# Mutating a minibinder against a DUF4879 domain-containing protein

The binder covered a surface made largely of loops, with a few strand residues alongside, on a DUF4879 domain-containing protein from Pectobacteriaceae. This surface mixed aromatic, aliphatic and polar side chains with several glycines.

Target sequence, possibly one domain of the protein: MRISTKISFTLGMVVAALSPVYAQSVEEPVQTVITALDSPLADNPLYARSEQNTASAEHGPLRAPAPALSSVRVYSVYSAQKGGWQAVPSGTFSLSGYTGGTLRIAVLETGYGGNRIGWINGGQTSPYQVNAVCIVNGRYTETCPAGTIVSGWMAYFNADNLSSVVFRYQSTSINSPNRTLSTSLNIQ

Starting binder, 87 residues: MITKEEILKNREAYQALVDFLEENSGGSGGGVPYEEVFEEVKDNEELREVFVLFLDADVVEIKAPGNEPVAYLDKKEAEEIRKIIRE

Computed backbone of the complex, before any changes:
Amino acid sequence: MRISTKISFTLGMVVAALSPVYAQSVEEPVQTVITALDSPLADNPLYARSEQNTASAEHGPLRAPAPALSSVRVYSVYSAQKGGWQAVPSGTFSLSGYTGGTLRIAVLETGYGGNRIGWINGGQTSPYQVNAVCIVNGRYTETCPAGTIVSGWMAYFNADNLSSVVFRYQSTSINSPNRTLSTSLNIQ
Amino acid sequence: MITKEEILKNREAYQALVDFLEENSGGSGGGVPYEEVFEEVKDNEELREVFVLFLDADVVEIKAPGNEPVAYLDKKEAEEIRKIIRE
């Protein structure tokens, strides 16, 4: 059997109908494949020891007595417009000139938590990748040698091809009572 | 530091956590993904407190041999805890 022509209309309609409005693939057909990126800790190193009160260190370096979740923050934002991972200083509320193309958010957790929830533009979302973070030679890394104790983790969120991002995140400490720590960032 | 008195004060929670970690480890000493332990203990204050004590005392250690955090129960410490519970 043979269709004479493709009248299937695939032909003209497709082209004419919607191209102007919905043909903008900038925000519409998001690919489901999420390619992992390198660690922002490579470009913006974080060192474990900056200053420690000897009273809490009990006479020298040691693991913390309790694995409390002590910090949750957006550590870095990958922006195609900015040319890669960009450090996000503590206390930053917003970033400008970041959107367009690949856009990823890296959240650093120090200590042990769980029940992680992220929101992008009000939509609840999960990280596409969560890597353990450990301390090797005084430096935080996502490449943990065998036998190394985990110190926290880096949670990665996909915001590719969005033109505006309102990001929120929370994690809940394993300790009792369960403290929930949160962070947020606006990206444009 | 976990004392015998601490264990005997809360036998059921210590037993439950040791059982959970052993039953859910990946074969012979493979460990339990940290997230699974968190989900097990998050709504039970006694289990959470025991888990934190296990971490503080190195009865459980969180490591990431494949970049995913995994909880490893020390076999010798688990045996000592079980002996105390049976007393």

Every structure and outcome below was computed, so each is a prediction that no experiment has checked.

At the start, binder helices 3 and 4 lay against the target loops bearing Tyr112 and Ile174, while binder strand 1 ran beside target Val150. Each round mutated the best design so far. Residues belong to the binder unless identified as the target's.

## Round 1: Glu49→Leu, Leu55→Trp, Asp58→Met

These three mutations were strongly disfavored by the calculation. Leu55 in helix 4 had rested against target Pro67 and Tyr112, loop residue Asp58 had formed a salt bridge with target Arg63, and Glu49 had grazed target Ser176. The variant could not be placed reliably, so crowding by tryptophan and loss of the charge pair were only possible explanations.

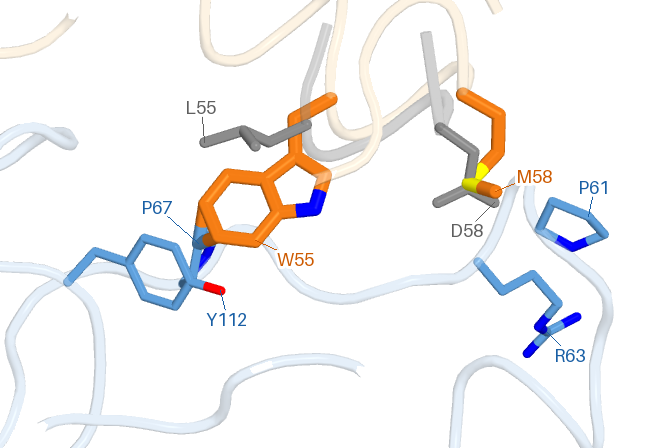
Leu55→Trp and Asp58→Met near target Arg63, Pro67 and Tyr112, with old side chains gray, new ones orange and target residues blue. Here and below, any dashes link polar atoms that lie close in one sampled model; the text follows the consensus of the predictions, so the two can differ.

## Round 2: Lys63→Tyr, Ala64→Ile

With both strand 1 mutations, the design was predicted to bind far more weakly. Lys63 had contacted target Gly147, and Ala64 target Cys144. No dependable binding arrangement emerged, perhaps because bulkier side chains kept the strand away from this target loop.

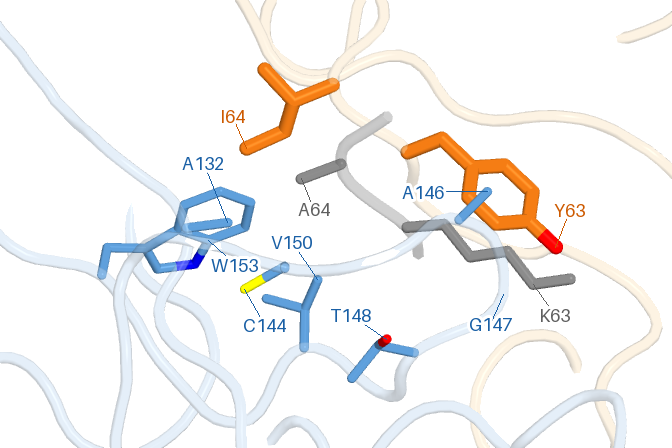
Lys63→Tyr and Ala64→Ile beside target Cys144, Gly147 and Val150.

## Round 3: Phe51→Val, Asp58→Glu, Lys63→Leu

This combination outperformed the start in silico and became the best design so far. Val51 in helix 4 still met target Ile174, while Glu58 exchanged the salt bridge for a hydrogen bond to the backbone of target Ala64. Leu63 kept the contact with target Gly147 and added target Ile149, a suitable hydrophobic partner.

Elsewhere, Tyr34 and Val41 reached target Ile174 and Phe38 reached target Thr172, although Arg48 lost its hydrogen bond to target Ser176. Improved packing plausibly explained the gain, but no single mutation could be credited.

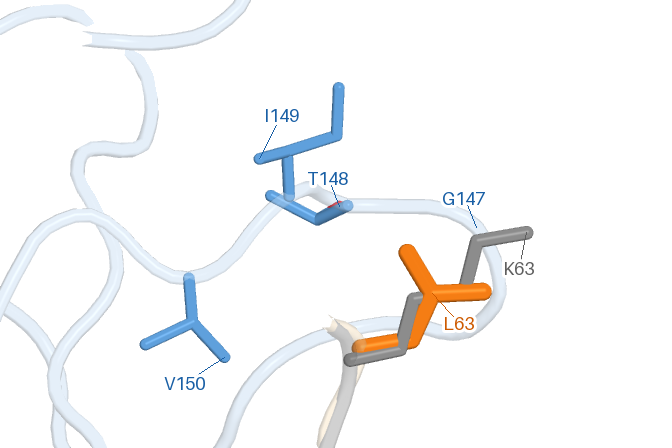
Lys63→Leu alongside target Gly147, Thr148, Ile149 and Val150.

## Round 4: Phe38→Leu, Leu63→Glu, Ala64→Val

Together, these mutations were predicted to be highly deleterious. Phe38 in helix 3 had bridged two target loops, touching Gly113, Gly114 and Asn115 in one and Thr172 and Ile174 in the other. The new complex was uncertain, but leucine may have covered the glycines less well than a flat ring. Glu63 also put charge at a hydrophobic contact, and Val64 added bulk where alanine had met target Cys144.

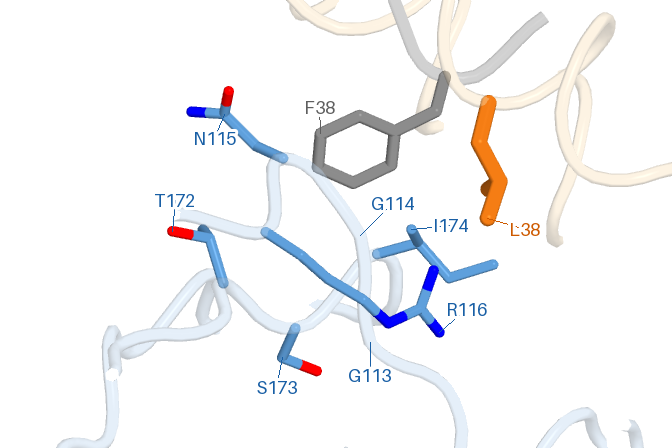
Phe38→Leu among target Gly113, Gly114, Asn115, Thr172 and Ile174.

## Round 5: Lys9→Glu, Val50→Ile, Pro65→Glu

This set was predicted to be roughly neutral and was not kept. Positions 9 in helix 1 and 50 in helix 4 had no lasting target contact before or after. Glu65 in strand 1 brushed target Gly147, where proline had made no stable contact. Backbone hydrogen bonds appeared between Ala64 and target Gly147 and between Asn67 and target Ala132, without any evident benefit.

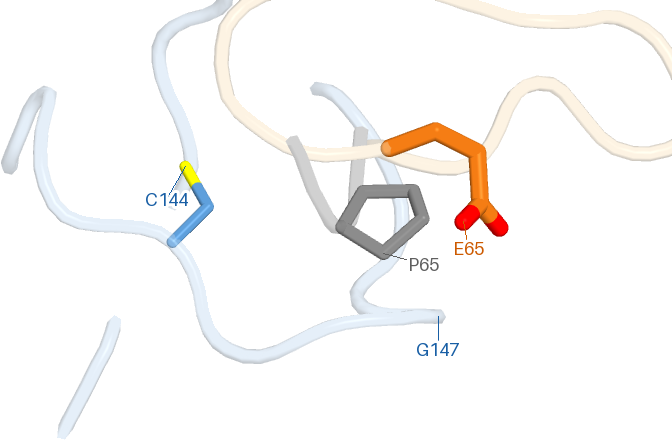
Pro65→Glu near target Cys144 and Gly147.

## Round 6: Tyr34→Phe, Val41→Leu

These conservative helix 3 mutations underperformed severely in silico. Tyr34 had nestled against target Tyr112, Trp153 and Ile174 and hydrogen-bonded to the backbone of target Gly113, while Val41 had touched target Ile174. Phenylalanine lacks the hydroxyl for such a bond, and leucine needs more room than valine. Without a trustworthy complex, either remained a possible cause.

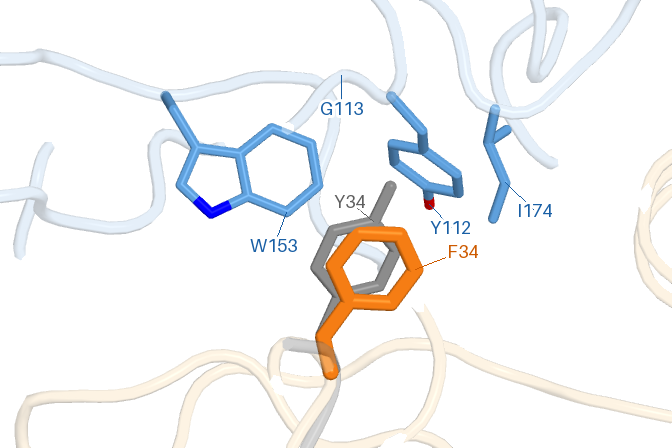
Tyr34→Phe overlaid on the earlier pose, with target Tyr112, Gly113, Trp153 and Ile174.

## Round 7: Val52→Met, Glu58→Tyr, Asn67→Tyr

The calculation heavily disfavored these three enlargements. Val52 in helix 4 had sat against target Pro67 and Asn175, Glu58 had bonded to the target backbone, and loop residue Asn67 had skimmed target Asn131, Ala132, Glu142 and Thr143. The larger side chains may not have fitted, though their placement was unresolved.

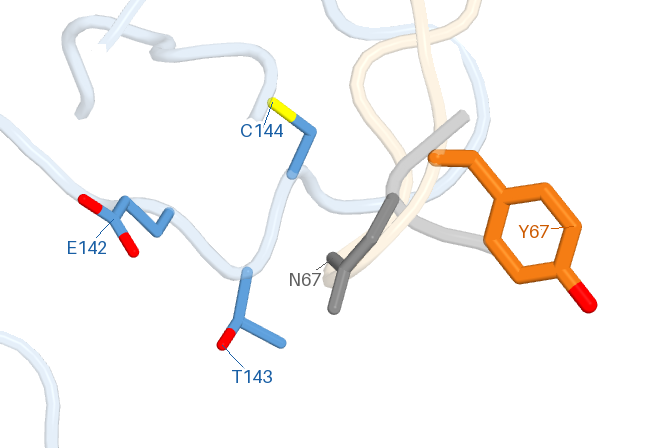
Asn67→Tyr overlaid on the earlier pose, near target Glu142, Thr143 and Cys144.

## Round 8: Val41→Leu, Val52→Met

Replacing both valines was predicted to weaken binding greatly. Val41 had met target Ile174, and Val52 target Pro67 and Asn175, but the variant had no convincing fit. Since both replacements were hydrophobic, size or shape was the likelier problem.

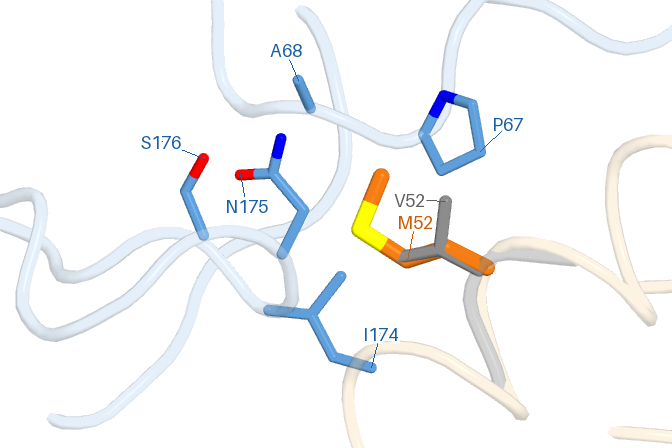
Val52→Met overlaid on the earlier pose, near target Pro67, Ile174 and Asn175.

## Round 9: Glu45→Ser, Ile62→Ser

The double serine variant underperformed in silico. Ile62 in strand 1 had packed against target Tyr112 and Val150 and shared a backbone hydrogen bond with the latter, whereas Glu45 in helix 4 had only grazed target Ser176. The binder shifted, and neither serine held a steady contact. Losing isoleucine's hydrophobic surface may have loosened the strand.

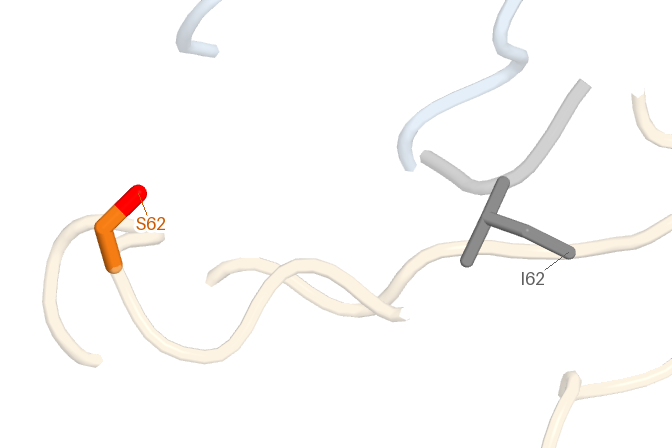
Ile62→Ser with the old binder overlaid on the new pose and no target residue near enough to draw.

## Round 10: Tyr34→Ser, Arg48→Leu, Ala64→Met

This trio was predicted to be severely deleterious. Serine removed the ring that had met target Tyr112, Trp153 and Ile174. Leucine replaced a helix 4 arginine lying against the polar target Ser176, and methionine lengthened the side chain beside target Cys144. Any of these could have contributed, and the model offered no reliable complex.

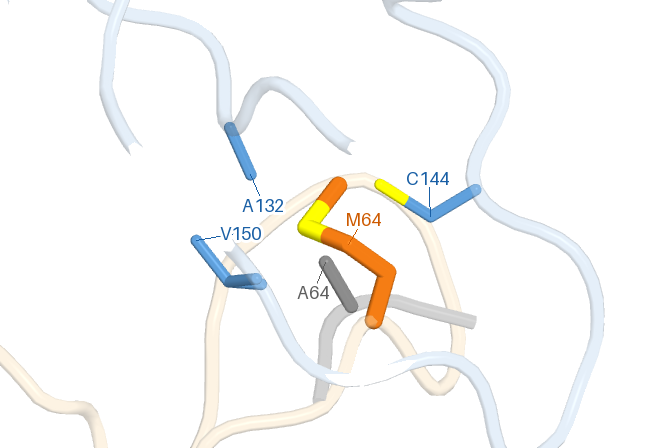
Ala64→Met overlaid on the earlier pose, with target Ala132, Cys144 and Val150.

## Round 11: Tyr34→Phe, Val51→Leu, Glu58→Gly

Much weaker binding was predicted for this combination. It removed the side-chain groups that had bonded to the backbones of target Gly113 and Ala64, and it reshaped position 51 beside target Ile174. The geometry was uncertain, but position 51 had already accommodated phenylalanine, so lost hydrogen bonds seemed a likelier cause than leucine's size.

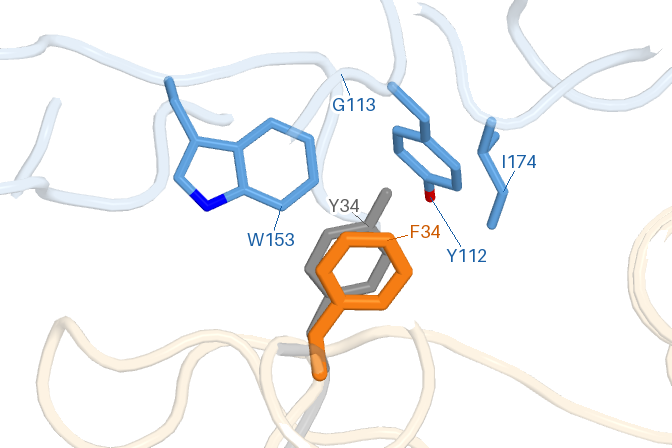
Tyr34→Phe with target Tyr112, Gly113, Trp153 and Ile174.

## Round 12: Tyr34→Glu, Glu45→Leu, Leu55→Lys

These mutations underperformed by a wide margin in silico. Tyr34 and Leu55 had both covered target Tyr112 and its nonpolar neighbors, while Glu45 had only a glancing contact. No credible complex formed in the model, possibly because burying charged groups requires costly removal of water.

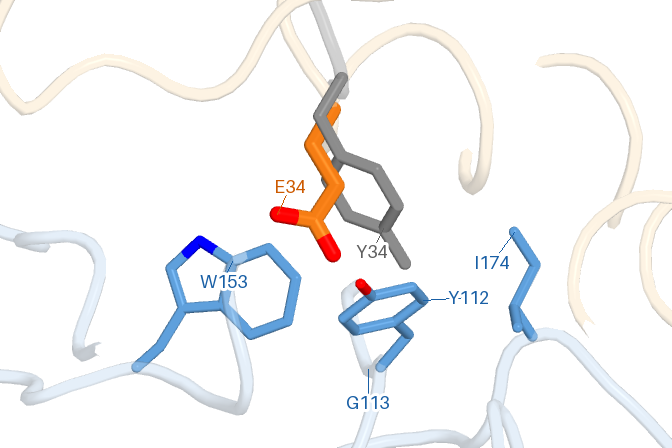
Tyr34→Glu overlaid on the earlier pose, beside target Tyr112, Trp153 and Ile174.

## Round 13: Phe38→Leu, Glu58→Gly, Leu63→Trp

The calculation strongly disfavored this set. The ring over target Gly113 and Gly114 was removed again, as was the side chain bonding to target Ala64, and a much larger residue replaced the leucine at target Ile149. With the binder's position unsettled, the parallel with round 4 suggested, without proving, that Phe38 mattered.

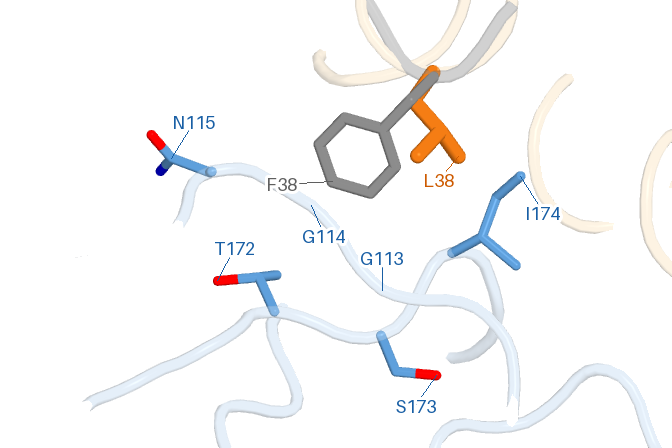
Phe38→Leu overlaid on the earlier pose, near target Gly113, Gly114 and Ile174.

## Round 14: Asn10→Arg, Pro69→Ala

This pair was predicted to be beneficial, and both mutations were carried forward. Loop position 10 had no persistent target contact in either form. In strand 2, Ala69 kept proline's contact with target Trp153 but lost that with target Ala132, which gained a backbone hydrogen bond to Asn67. Removing the rigid proline may have let the loop settle. However, the same bond brought no gain in round 5, so the contacts did not fully explain the result.

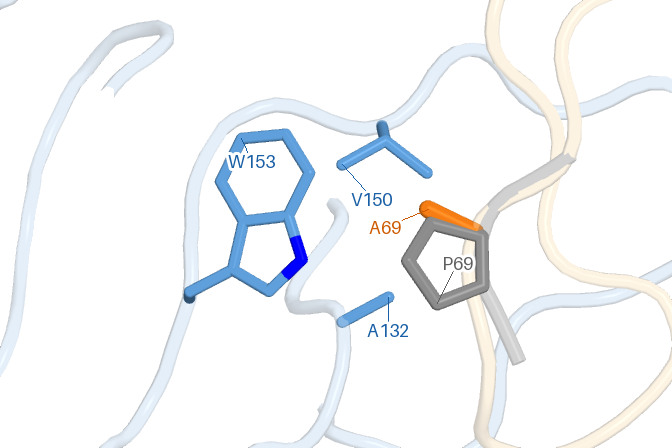
Pro69→Ala beside target Ala132, Val150 and Trp153.

## Round 15: Tyr34→Trp, Val51→Phe, Pro65→Glu

With these mutations the design was predicted to bind more tightly, making it the best design so far. Trp34 preserved the contacts with target Tyr112, Trp153 and Ile174 and the hydrogen bond to target Gly113, presumably through its indole NH. The restored Phe51 still met target Ile174, although Val41 no longer did.

Glu65 lightly touched target Ala146 and Gly147, and Ala64 gained backbone hydrogen bonds with target Gly147 and Thr148. Larger rings and better backbone pairing may both have helped.

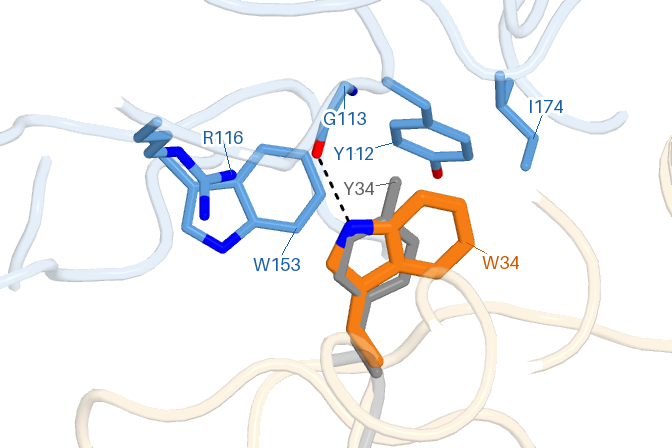
Tyr34→Trp among target Tyr112, Gly113, Arg116, Trp153 and Ile174.

## Round 16: Phe38→Lys, Glu45→His, Leu55→Lys

A large deleterious effect was predicted for these mutations. Lysines replaced the hydrophobic side chains that had covered the target's glycine pair and its Pro67 and Tyr112, and histidine replaced a glutamate that had hydrogen-bonded to target Ser176. Buried charge was again a plausible cause, though the binder could not be positioned with confidence.

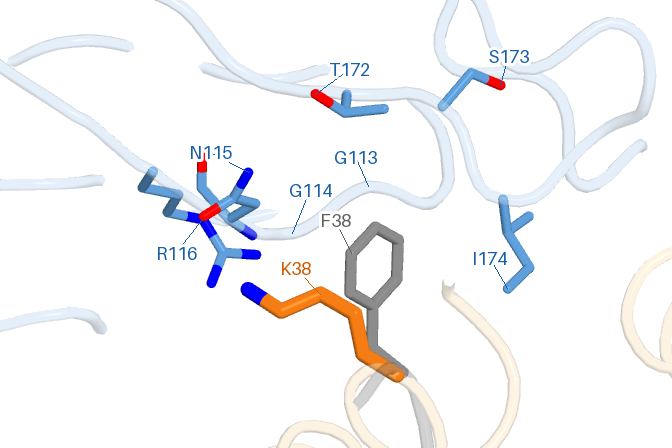
Phe38→Lys overlaid on the earlier pose, near target Gly113, Gly114, Arg116 and Ile174.

## Round 17: Phe38→His, Lys42→Leu, Val52→Asp

This variant greatly underperformed in silico. The binder sat differently, with His38 hydrogen-bonding to target Asn115 in place of phenylalanine's broad packing. Position 42 in helix 3 traded a faint contact with target Asn178 for one with target Asn115. Asp52 lost valine's contact with target Asn175 and merely brushed target Asn178. The polar contacts apparently could not replace the lost packing.

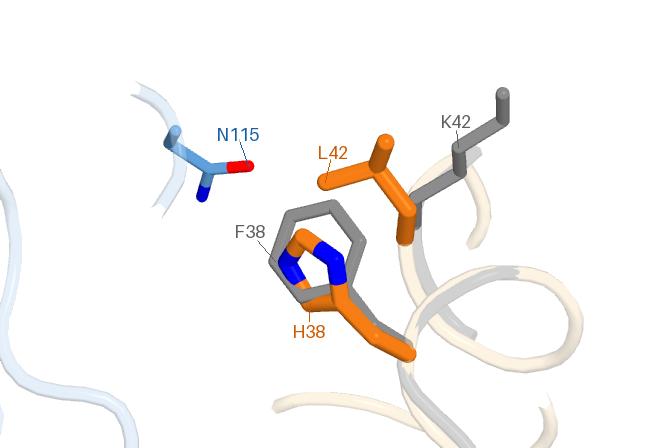
Phe38→His and Lys42→Leu near target Asn115, with the old binder overlaid on the new pose.

## Round 18: Trp34→Phe, Ile62→Ser

The two mutations were sharply disfavored by the calculation. Phe34 still met target Tyr112 and Trp153 but lost target Ile174 and the hydrogen bond to target Gly113. Ser62 kept its contact with target Tyr112 and its backbone bond to target Val150, yet no longer packed against that valine. Either loss, or both, could have been responsible.

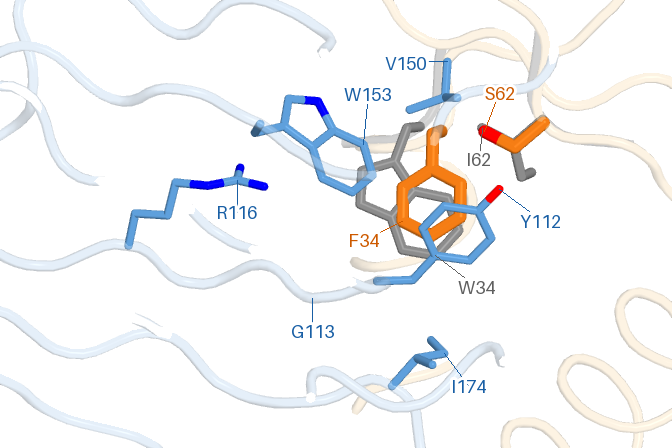
Trp34→Phe and Ile62→Ser with target Tyr112, Gly113, Val150, Trp153 and Ile174.

## The final design

The overall best came from round 15 and far outperformed the start in silico. It carried Asn10→Arg, Tyr34→Trp, Asp58→Glu, Lys63→Leu, Pro65→Glu and Pro69→Ala, with position 51 back to phenylalanine.

Final sequence: MITKEEILKRREAYQALVDFLEENSGGSGGGVPWEEVFEEVKDNEELREVFVLFLDAEVVEILAEGNEAVAYLDKKEAEEIRKIIRE

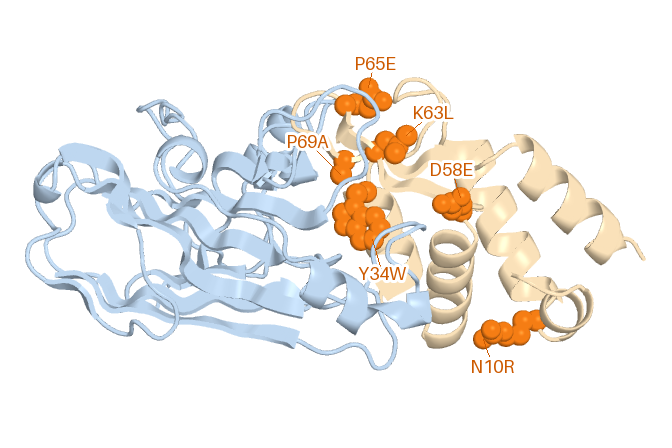
The final complex, with the target pale blue, the binder pale orange and side chains that differ from the start as orange spheres.

## What this target wants from a binder

Because mutations came in groups, the preferences at single positions are inferences. In the helices, the predictions favored an aromatic hydrogen-bond donor at position 34, reaching target Tyr112, Gly113 and Trp153, and phenylalanine at 38, spanning the target's glycine pair and Ile174. Valine at 52 and leucine at 55 extended this hydrophobic face, while 51 accepted valine or phenylalanine.

Along the strands, the predictions favored isoleucine at 62 against target Val150, leucine at 63 against target Ile149, and small alanines at 64 and 69. Backbone hydrogen bonds to target Ala132, Gly147, Thr148 and Val150 accompanied this packing.

The calculation disfavored combinations that put charged or small polar residues at the hydrophobic contacts, removed the donor at 34 or the phenyl ring at 38, or enlarged positions 41, 52 or 64.